Fitting an antibody to an AraC family regulator

How does an antibody cover exposed hydrophobic side chains when charged groups and asparagine amides lie right beside them? Burying the first kind usually pays, while burying the others costs energy unless they find polar partners. This is the problem posed by a site of helices and loops on an AraC family transcriptional regulator from Bacteroidota. All structures and binding effects described here are computed predictions, and none has been measured.

Target sequence: MYLHTLISREISSFKSIIEMNTYSNLKLEEIAFLCNMSLSTFKRRFISEYNEAPGKWLKNKRLQRAKKMLESGNLKPSDIYLEMGYNNLSNFSTAFKKKFGVSPKNVF

Starting antibody Fv: VH: EVQLVESGGGVVQPGRSLRLSCAASGFTFSSYSMHWVRQAPGKGPEWVAVIGQNGASKHSADSVKGRFTISRDNSFNTLYLQMNSLGPEDTAVYYCARAEQSVLNGQLSIWFDFWGQGTLVTVSS VL: QSVLTQPPSVSGAPGQRVTISCTGSSSNIGAGRYVHWYQQLPGRAPKLLIFDNNKRPSGVPDRFSGSKSGTSASLAITGLQTEDEAYYYCQSSPSSKFSWVFGGGTKVTVL

Predicted complex (target, then binder):
Amino acid sequence: MYLHTLISREISSFKSIIEMNTYSNLKLEEIAFLCNMSLSTFKRRFISEYNEAPGKWLKNKRLQRAKKMLESGNLKPSDIYLEMGYNNLSNFSTAFKKKFGVSPKNVF
Amino acid sequence: EVQLVESGGGVVQPGRSLRLSCAASGFTFSSYSMHWVRQAPGKGPEWVAVIGQNGASKHSADSVKGRFTISRDNSFNTLYLQMNSLGPEDTAVYYCARAEQSVLNGQLSIWFDFWGQGTLVTVSS
Amino acid sequence: QSVLTQPPSVSGAPGQRVTISCTGSSSNIGAGRYVHWYQQLPGRAPKLLIFDNNKRPSGVPDRFSGSKSGTSASLAITGLQTEDEAYYYCQSSPSSKFSWVFGGGTKVTVL
């Protein structure tokens, strides 16, 4: 399944834009731009609302969702890595193993 | 009808400053990010700067960083480019451009769906 | 030197098909970044022709089409007409910077 989001030029809430892009490949500068903020303002607002730096939060969210999806037993890493915001399977597998200690194909 | 009309170009000596304006009409100006794109004679276009919808997010090309400042006045539907410390390499037609955007397959995509007629800046000694 | 490389010129007779390449790298087109195309008639501003690799805005004839593969994109003009004589530019973005880059342009000549 390919995920895509068309971002309206209408103003959207800060949290809504983050939710729509949690699993995208957008850099923090791009997410901040969609929020109509400088990067520094975006980082301060994000920490205020989420109690965590945005880069770390996004990485953790993507990996946590991937682990839950793989634990279902119905999906393979190749089925989900794009939805998790990774450009290729190798990068996903490396990040996943670093966080959880096992490669994604060995999760059940 | 979407219209973008640039003004403020002219002939200036190296080291001088110039301010460009772009009057927008026919669309909700405050709903769009706006860009300046320049084109030196005989060359392809070169992106110069972007400003977000409310003016809070600004980015510029490395070739003009620190010298050029993009700004906007949404109450007047006007985009600006302040150009300081001009050199011969800045000689170009300067276009005001409206950007459309999408997020597809986790990628931000930005393209310029309307351009003004341009204003010529010549930096000559 | 342009990040996106286009041939300086292509030519064709009326009714023929011409293609224009736009060659990037693994850091832009090859990283999945989208490609857009503009037509510039002599003395005029660029005009959007194709966006998001292969989509046509309203008013652009279907004889213009775009594609992307690997690190390159291509614009095709079928049924070439005399009014198609213009410069054509591709545009994309690097994956590593919040910026936009254009090709150097291709002159299409109708023989």
């Amino acid at each position: 399944m390919y995920l895509h989001t068309l971002i309206s030029r209408e103003i959207s809430s800060f949290k809504s834009i983050i939710e729509m892009n949690t699993y995208s490949n957008l850099k923090l500068e791009e997410i901040a731009f969609l929020c109509n903020m400088s990067l520094s303002t975006f980082k301060r607002r994000f920490i205020s609302e989420y109690n965590e730096a945005p880069g770390k939060w996004l990485k953790n969210k993507r990996l946590q969702r991937a682990k839950k999806m793989l634990e279902s037993g119905n999906l393979k890493p190749s089925d989900i890595y794009l939805e998790m915001g990774y450009n290729n399977l190798s990068n996903f597998s490396t990040a996943f193993k670093k966080k959880f200690g096992v490669s994604p194909k060995n999760v059940f | 009808e979407v219209q973008l009309v640039e003004s403020g170009g002219g002939v200036v000596q190296p080291g001088r400053s110039l301010r460009l304006s772009c009057a927008a009409s026919g669309f909700t100006f405050s709903s769009y990010s706006m860009h300046w794109v320049r084109q030196a004679p005989g060359k392809g276009p070169e992106w110069v700067a972007v400003i977000g919808q409310n003016g809070a997010s600004k980015h510029s090309a490395d070739s003009v960083k620190g010298r050029f400042t993009i700004s906007r006045d949404n109450s007047f539907n006007t985009l600006y480019l302040q150009m300081n410390s001009l050199g011969p390499e800045d000689t170009a037609v300067y276009y005001c451009a409206r950007a459309e955007q999408s997020v597809l397959n986790g990628q931000l995509s930005i393209w310029f769906d309307f351009w003004g007629q341009g204003t010529l800046v010549t930096v000559s000694s | 030197q342009s990040v996106l490389t286009q041939p300086p010129s292509v030519s064709g007779a009326p009714g023929q098909r011409v293609t224009i390449s736009c060659t990037g790298s693994s850091s832009n087109i090859g990283a999945g970044r989208y490609v857009h195309w503009y037509q510039q008639l002599p003395g005029r501003a660029p005009k959007l022709l194709i966006f998001d690799n292969n989509k046509r805005p309203s008013g652009v004839p279907d004889r213009f089409s775009g594609s992307k593969s690997g690190t390159s994109a291509s614009l095709a003009i079928t049924g070439l007409q005399t009014e198609d004589e213009a410069y054509y530019y591709c545009q994309s973005s690097p994956s590593s910077k919040f910026s936009w880059v254009f090709g150097g342009g291709t002159k299409v000549t109708v023989l």

Numbering runs sequentially along each chain. Antibody residues are marked heavy or light, and all others belong to the target. Each variant is compared with the parent sequence, the best design up to that point.

1. Q: What does heavy Q107G + L108Q do in CDR-H3? A: It is computed to be strongly unfavorable, so the parent sequence stays. In the parent, heavy Leu108 rests against Leu26 and Glu30, while heavy Gln107 grazes Asn25 and Leu26. The variant cannot be placed reliably on the target. Losing a hydrophobic contact or loosening the loop with glycine could be responsible.

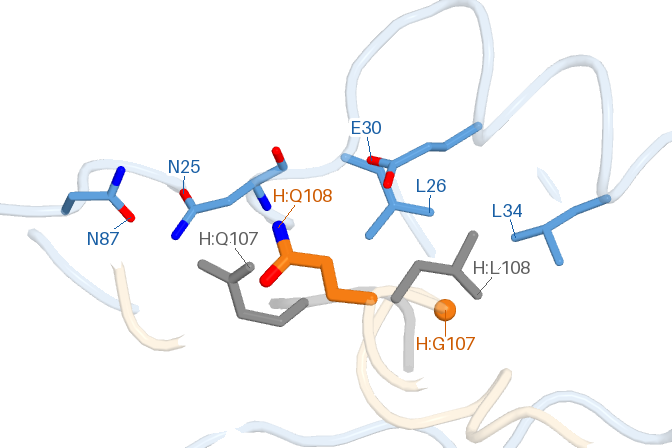
Heavy Q107G + L108Q is overlaid on the parent pose near Asn25, Leu26 and Glu30, with old side chains gray, new ones orange and target residues blue. Each close-up shows one of several predicted models, with close polar atoms joined by dashes; a bond that most other predictions lack is treated as absent in the text.

2. Q: How do three arginines, heavy S31R + S102R + Q107R, fare? A: They are computed to be favorable and are all carried forward. Heavy Arg107 settles against Asn25, which the glutamine only brushes. Neither serine has a steady contact, whereas heavy Arg31 just reaches Arg9 and heavy Arg102 skims Tyr2 and Thr5. Longer reach may help, though no single change can be credited.

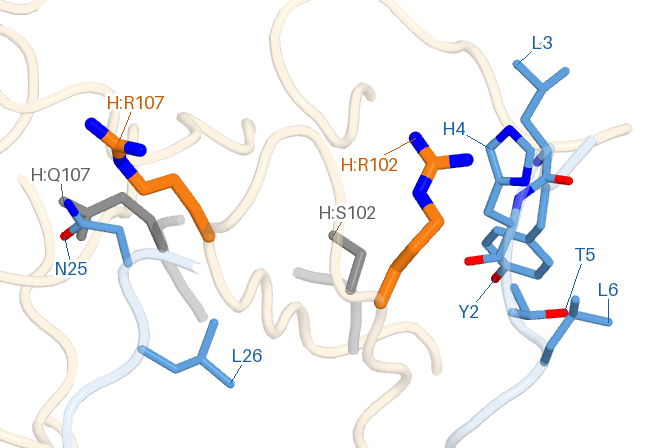
Heavy S102R + Q107R appears with Tyr2, Thr5, Asn25 and Leu26.

3. Q: What follows from heavy Y32T with light S95Q + F98W? A: The computed effect is very unfavorable, and the changes are dropped. The backbone of light Ser95 hydrogen-bonds to Lys27, but glutamine leaves only glancing contacts there. Heavy Thr32 loses the tyrosine's faint touch on Arg9. Light Trp98 still lies against Glu30 and Phe33 and adds Glu29, so broader contact alone does not ensure a better prediction.

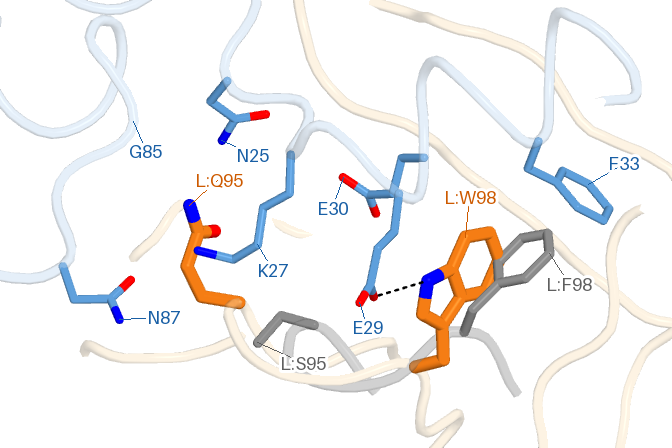
Light S95Q + F98W is shown near Lys27, Glu29, Glu30 and Phe33.

4. Q: What about heavy Q101H with light P94D + S95N? A: This variant is computed to be favorable and becomes the parent sequence. Heavy His101 nestles against Ser8 and Leu34, replacing the glutamine's marginal contacts. In CDR-L3, light Asn95 trades the backbone bond to Lys27 for a hydrogen bond to Asn87, plausibly because amides pair well. Light position 94 has no steady contact either way. Elsewhere, heavy Ala56 gains packing with Met37, and heavy Ile110 with Phe33. Any of these gains may contribute.

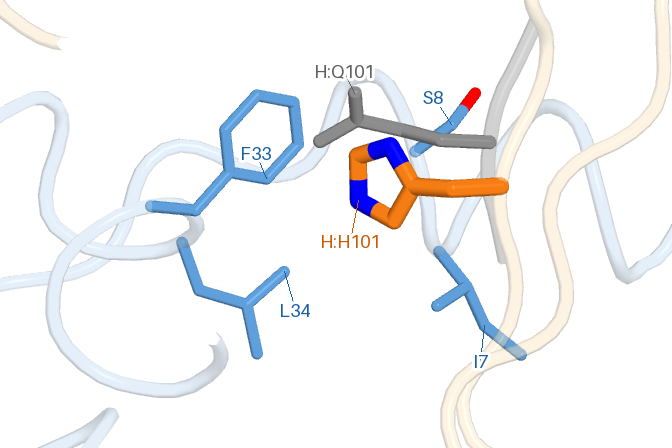
Heavy Q101H is drawn beside Ser8, Phe33 and Leu34.

5. Q: How does heavy Y32H + A56E with light N95K compare? A: It is computed to be unfavorable and is not kept. Light Lys95 meets Asn87 without the hydrogen bond. Heavy Glu56 only brushes Met37, a nonpolar neighbor that probably suits alanine better. Arg9 loses both its packing with heavy Tyr32 and the salt bridge it makes with heavy Glu100 in the parent.

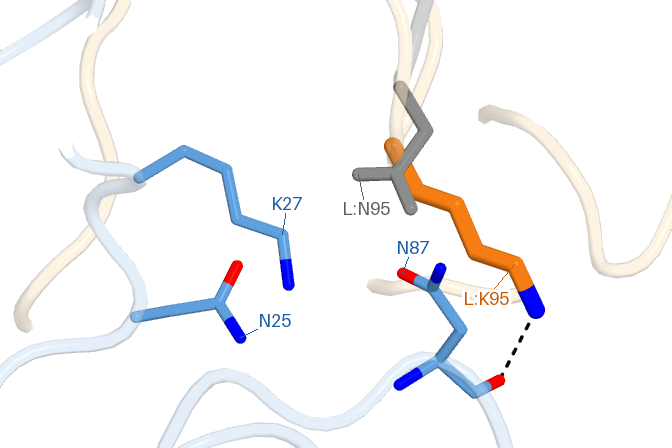
Light N95K appears with Asn25, Lys27 and Asn87.

6. Q: What happens with heavy Y32H + G52K? A: The pair is computed to be highly unfavorable, leaving the parent sequence in place. Heavy Gly52, in CDR-H2, scarcely meets Phe33, whereas lysine packs against and hydrogen-bonds to both Asn36 and Phe33, bonding to the latter's backbone. However, the antibody shifts: heavy Ala56 leaves Met37, heavy Ser57 leaves Phe33, and Arg9 again loses both partners. Making room for lysine may cost more than its bonds return.

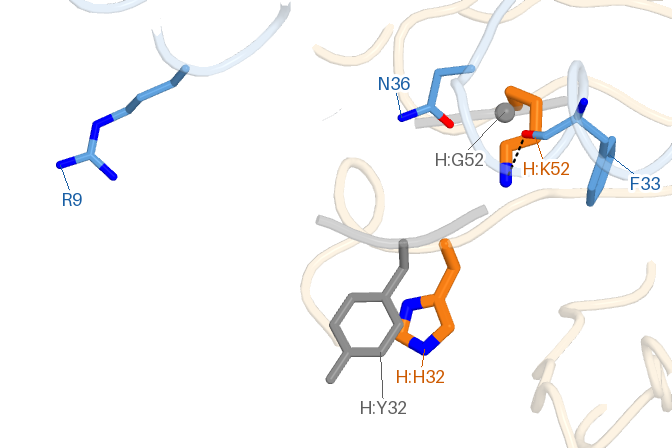
Heavy Y32H + G52K is shown with Arg9, Phe33 and Asn36.

7. Q: What is the effect of heavy S33Y + E100D + L108W? A: A large unfavorable effect is computed, and the variant is discarded. In the parent, heavy Ser33 sits against Phe33, heavy Leu108 covers Leu26 and Glu30, and heavy Glu100 bonds to Ser8 and Arg9. No dependable binding arrangement emerges for the variant, perhaps because two bulky rings crowd places already filled.

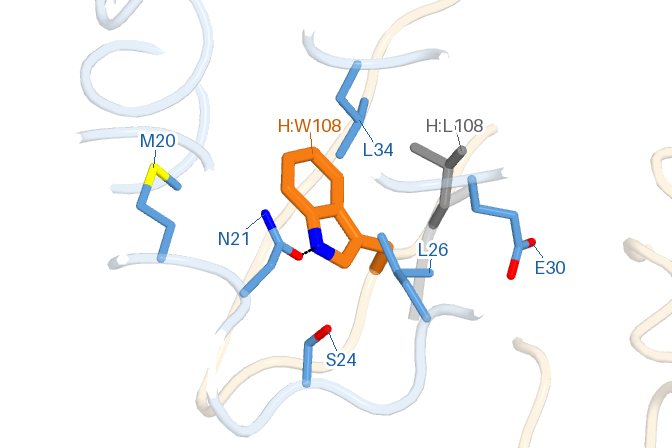
Heavy L108W is drawn near Leu26, Glu30 and Leu34.

8. Q: What comes of heavy S109T with light S99T? A: Together they are computed to be favorable, and both enter the parent sequence. Neither position touches the target steadily before or after, so direct contacts do not explain the gain. Threonine's branched side chain might help shape CDR-H3 or CDR-L3.

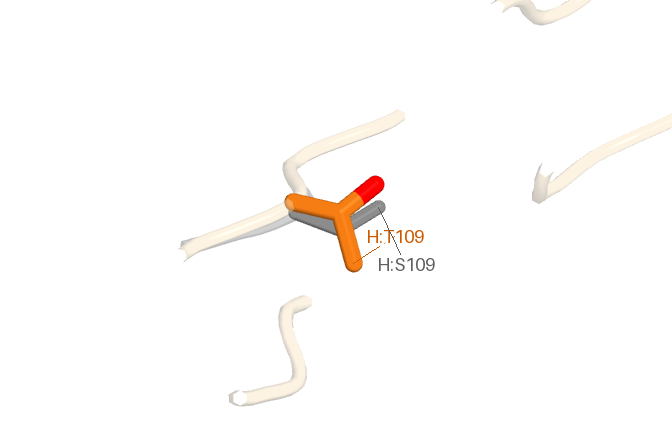
Heavy S109T is shown with no target residue near enough to draw.

9. Q: How does heavy Y32T with light A31F + F98R fare? A: The set is computed to be strongly unfavorable and is left behind. In the parent, light Phe98 lies against Glu30 and Phe33, light Ala31 grazes Leu82, and heavy Tyr32 now lacks a steady contact. The variant's placement is uncertain. Replacing a ring with a charge beside Phe33 is one plausible cause.

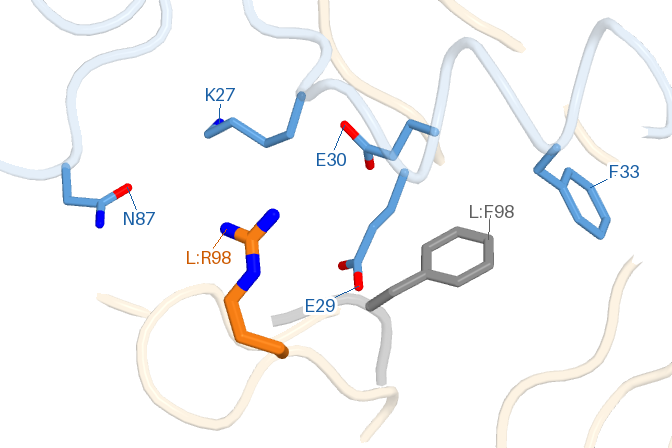
Light F98R is overlaid on the parent pose near Glu29, Glu30 and Phe33.

10. Q: What does heavy G52L with light R33E + N95S do? A: It is computed to be very unfavorable, so the parent sequence stands. Light Arg33, in CDR-L1, sits near the like-charged Lys27 but forms a salt bridge with Glu30 and a hydrogen bond with Asn25. Light Asn95 now bonds to Asn25, Asn87 and, through its backbone, Lys27. The variant yields no trustworthy complex. Glutamate may repel Glu30, serine may fall short of the amides, and heavy Leu52 may crowd Phe33.

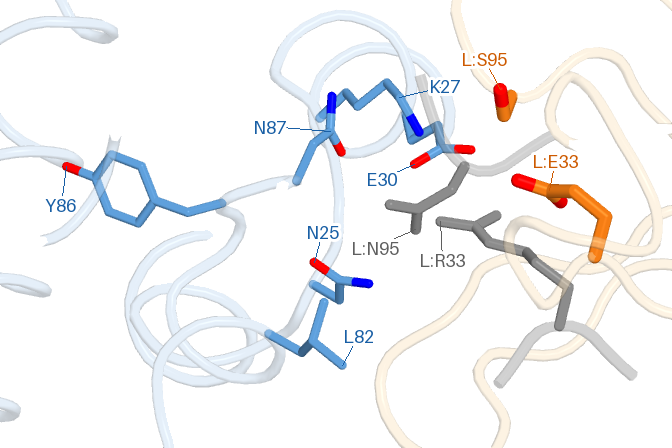
Light R33E + N95S appears with Asn25, Lys27, Glu30 and Asn87.

11. Q: What about heavy G106P with light F98V? A: The computed result is highly unfavorable, and neither change is kept. Heavy Gly106 makes a backbone-to-backbone hydrogen bond with Asn25. Proline restricts the backbone and lacks an amide hydrogen, so it could disrupt that bond, while light Val98 offers Phe33 less surface than a ring does. Both ideas are inferences, since the variant has no reliable pose.

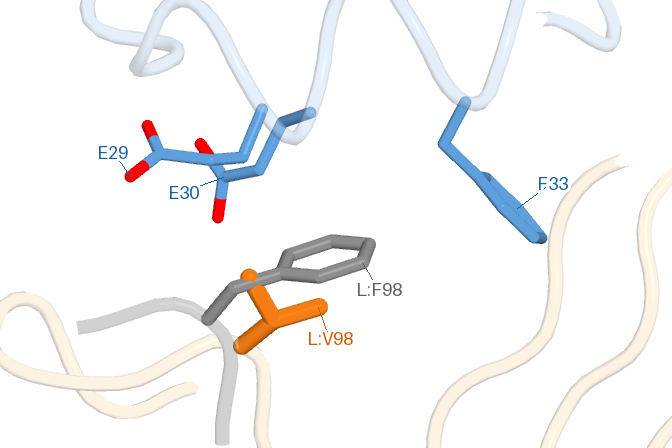
Light F98V is drawn beside Glu29, Glu30 and Phe33.

12. Q: How does heavy Q53F + E100R compare? A: It is computed to be roughly neutral, and the parent sequence is retained. Heavy Phe53 leans on Asn36, which glutamine only skims, and heavy position 100 has no steady contact in either design. Three contacts disappear: heavy Ala56 with Met37, heavy Leu108 with Leu26, and light Asn95 with Asn87. The gain and losses may cancel.

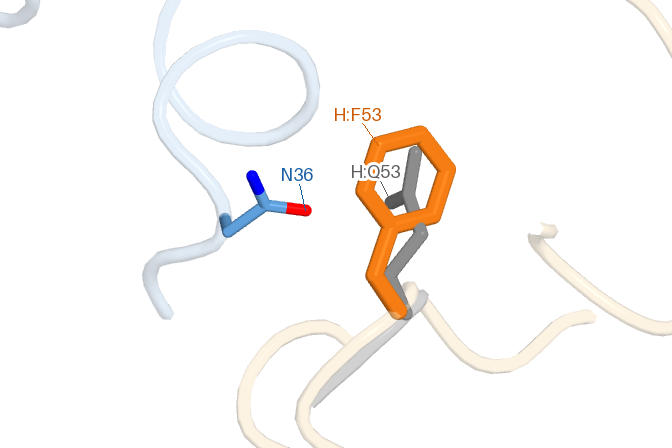
Heavy Q53F is shown next to Asn36.

13. Q: What follows from heavy G106D with light N95H? A: This pair is computed to be strongly unfavorable and is dropped. Heavy Asp106 preserves the backbone bond to Asn25 and adds contact with Ser24. Light His95 replaces asparagine's hydrogen bonds with loose touches around Asn25, Lys27 and Asn87. That lost network seems the likelier cause, although neither change is tested alone.

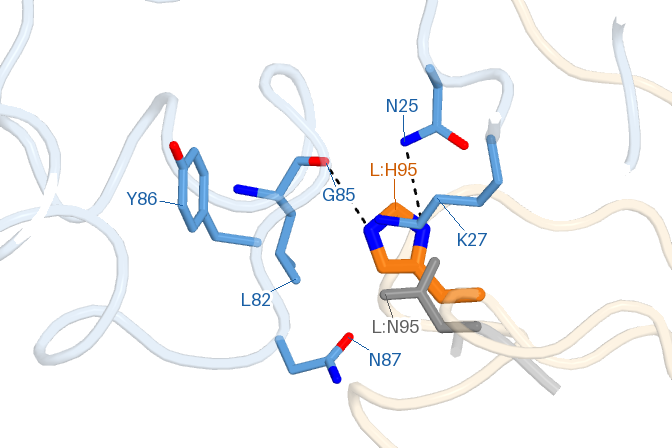
Light N95H appears with Asn25, Lys27, Leu82, Tyr86 and Asn87.

14. Q: What happens with heavy L108F and light A31L + R33E? A: They are computed to be very unfavorable and are not carried forward. Heavy Phe108 extends its packing to Phe33 and Leu34, and light Leu31 settles onto Leu82. But light Glu33 loses arginine's bonds to Glu30 and Asn25. Heavy Arg107 also loses its salt bridge with Glu83, heavy Ile110 leaves Phe33, and light Asn95 releases Asn25. The added hydrophobic contact apparently cannot offset these losses.

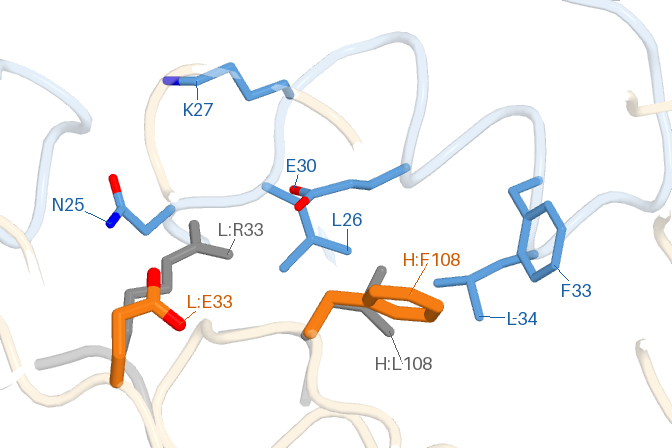
Heavy L108F and light R33E are shown with Asn25, Leu26, Glu30, Phe33 and Leu34.

The best design is variant 8, computed to be far more favorable than the start. It carries heavy S31R + Q101H + S102R + Q107R + S109T and light P94D + S95N + S99T, and its interface is predicted with confidence.

Final sequence: VH: EVQLVESGGGVVQPGRSLRLSCAASGFTFSRYSMHWVRQAPGKGPEWVAVIGQNGASKHSADSVKGRFTISRDNSFNTLYLQMNSLGPEDTAVYYCARAEHRVLNGRLTIWFDFWGQGTLVTVSS VL: QSVLTQPPSVSGAPGQRVTISCTGSSSNIGAGRYVHWYQQLPGRAPKLLIFDNNKRPSGVPDRFSGSKSGTSASLAITGLQTEDEAYYYCQSSDNSKFTWVFGGGTKVTVL

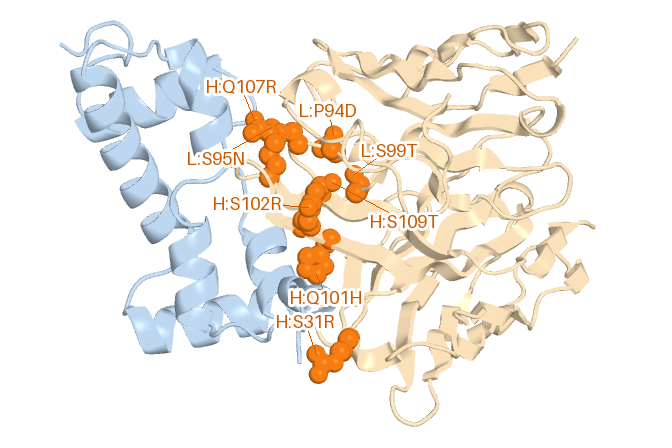
The whole final complex shows the target in pale blue, the antibody in pale orange and side chains that differ from the start as orange spheres.

What does this target want from a binder? The predictions favor a close-fitting cover for its hydrophobic residues. Phe33 is surrounded by aromatic light Phe98, aliphatic heavy Val50 and Ile110, and small heavy Ser33 and Ser57. Heavy Val103 and Leu108 supply aliphatic packing for Leu26, and compact heavy Ala56 meets Met37.

They also favor matched polar partners: positive light Arg33 for Glu30, positive heavy Arg107 for Glu83, and a short amide, light Asn95, between Asn25 and Asn87. Heavy Gly106 and Asn54 bond to the target backbone at Asn25 and Asn36, respectively.

The predictions argue against an acid at light 33, longer side chains at light 95, bulk at heavy 52, and the replacements tried for heavy Leu108 and light Phe98. Because every variant combines changes, these preferences are inferred from recurring patterns. Overall, the predictions favor adding contact only where the existing packing and polar network can accommodate it.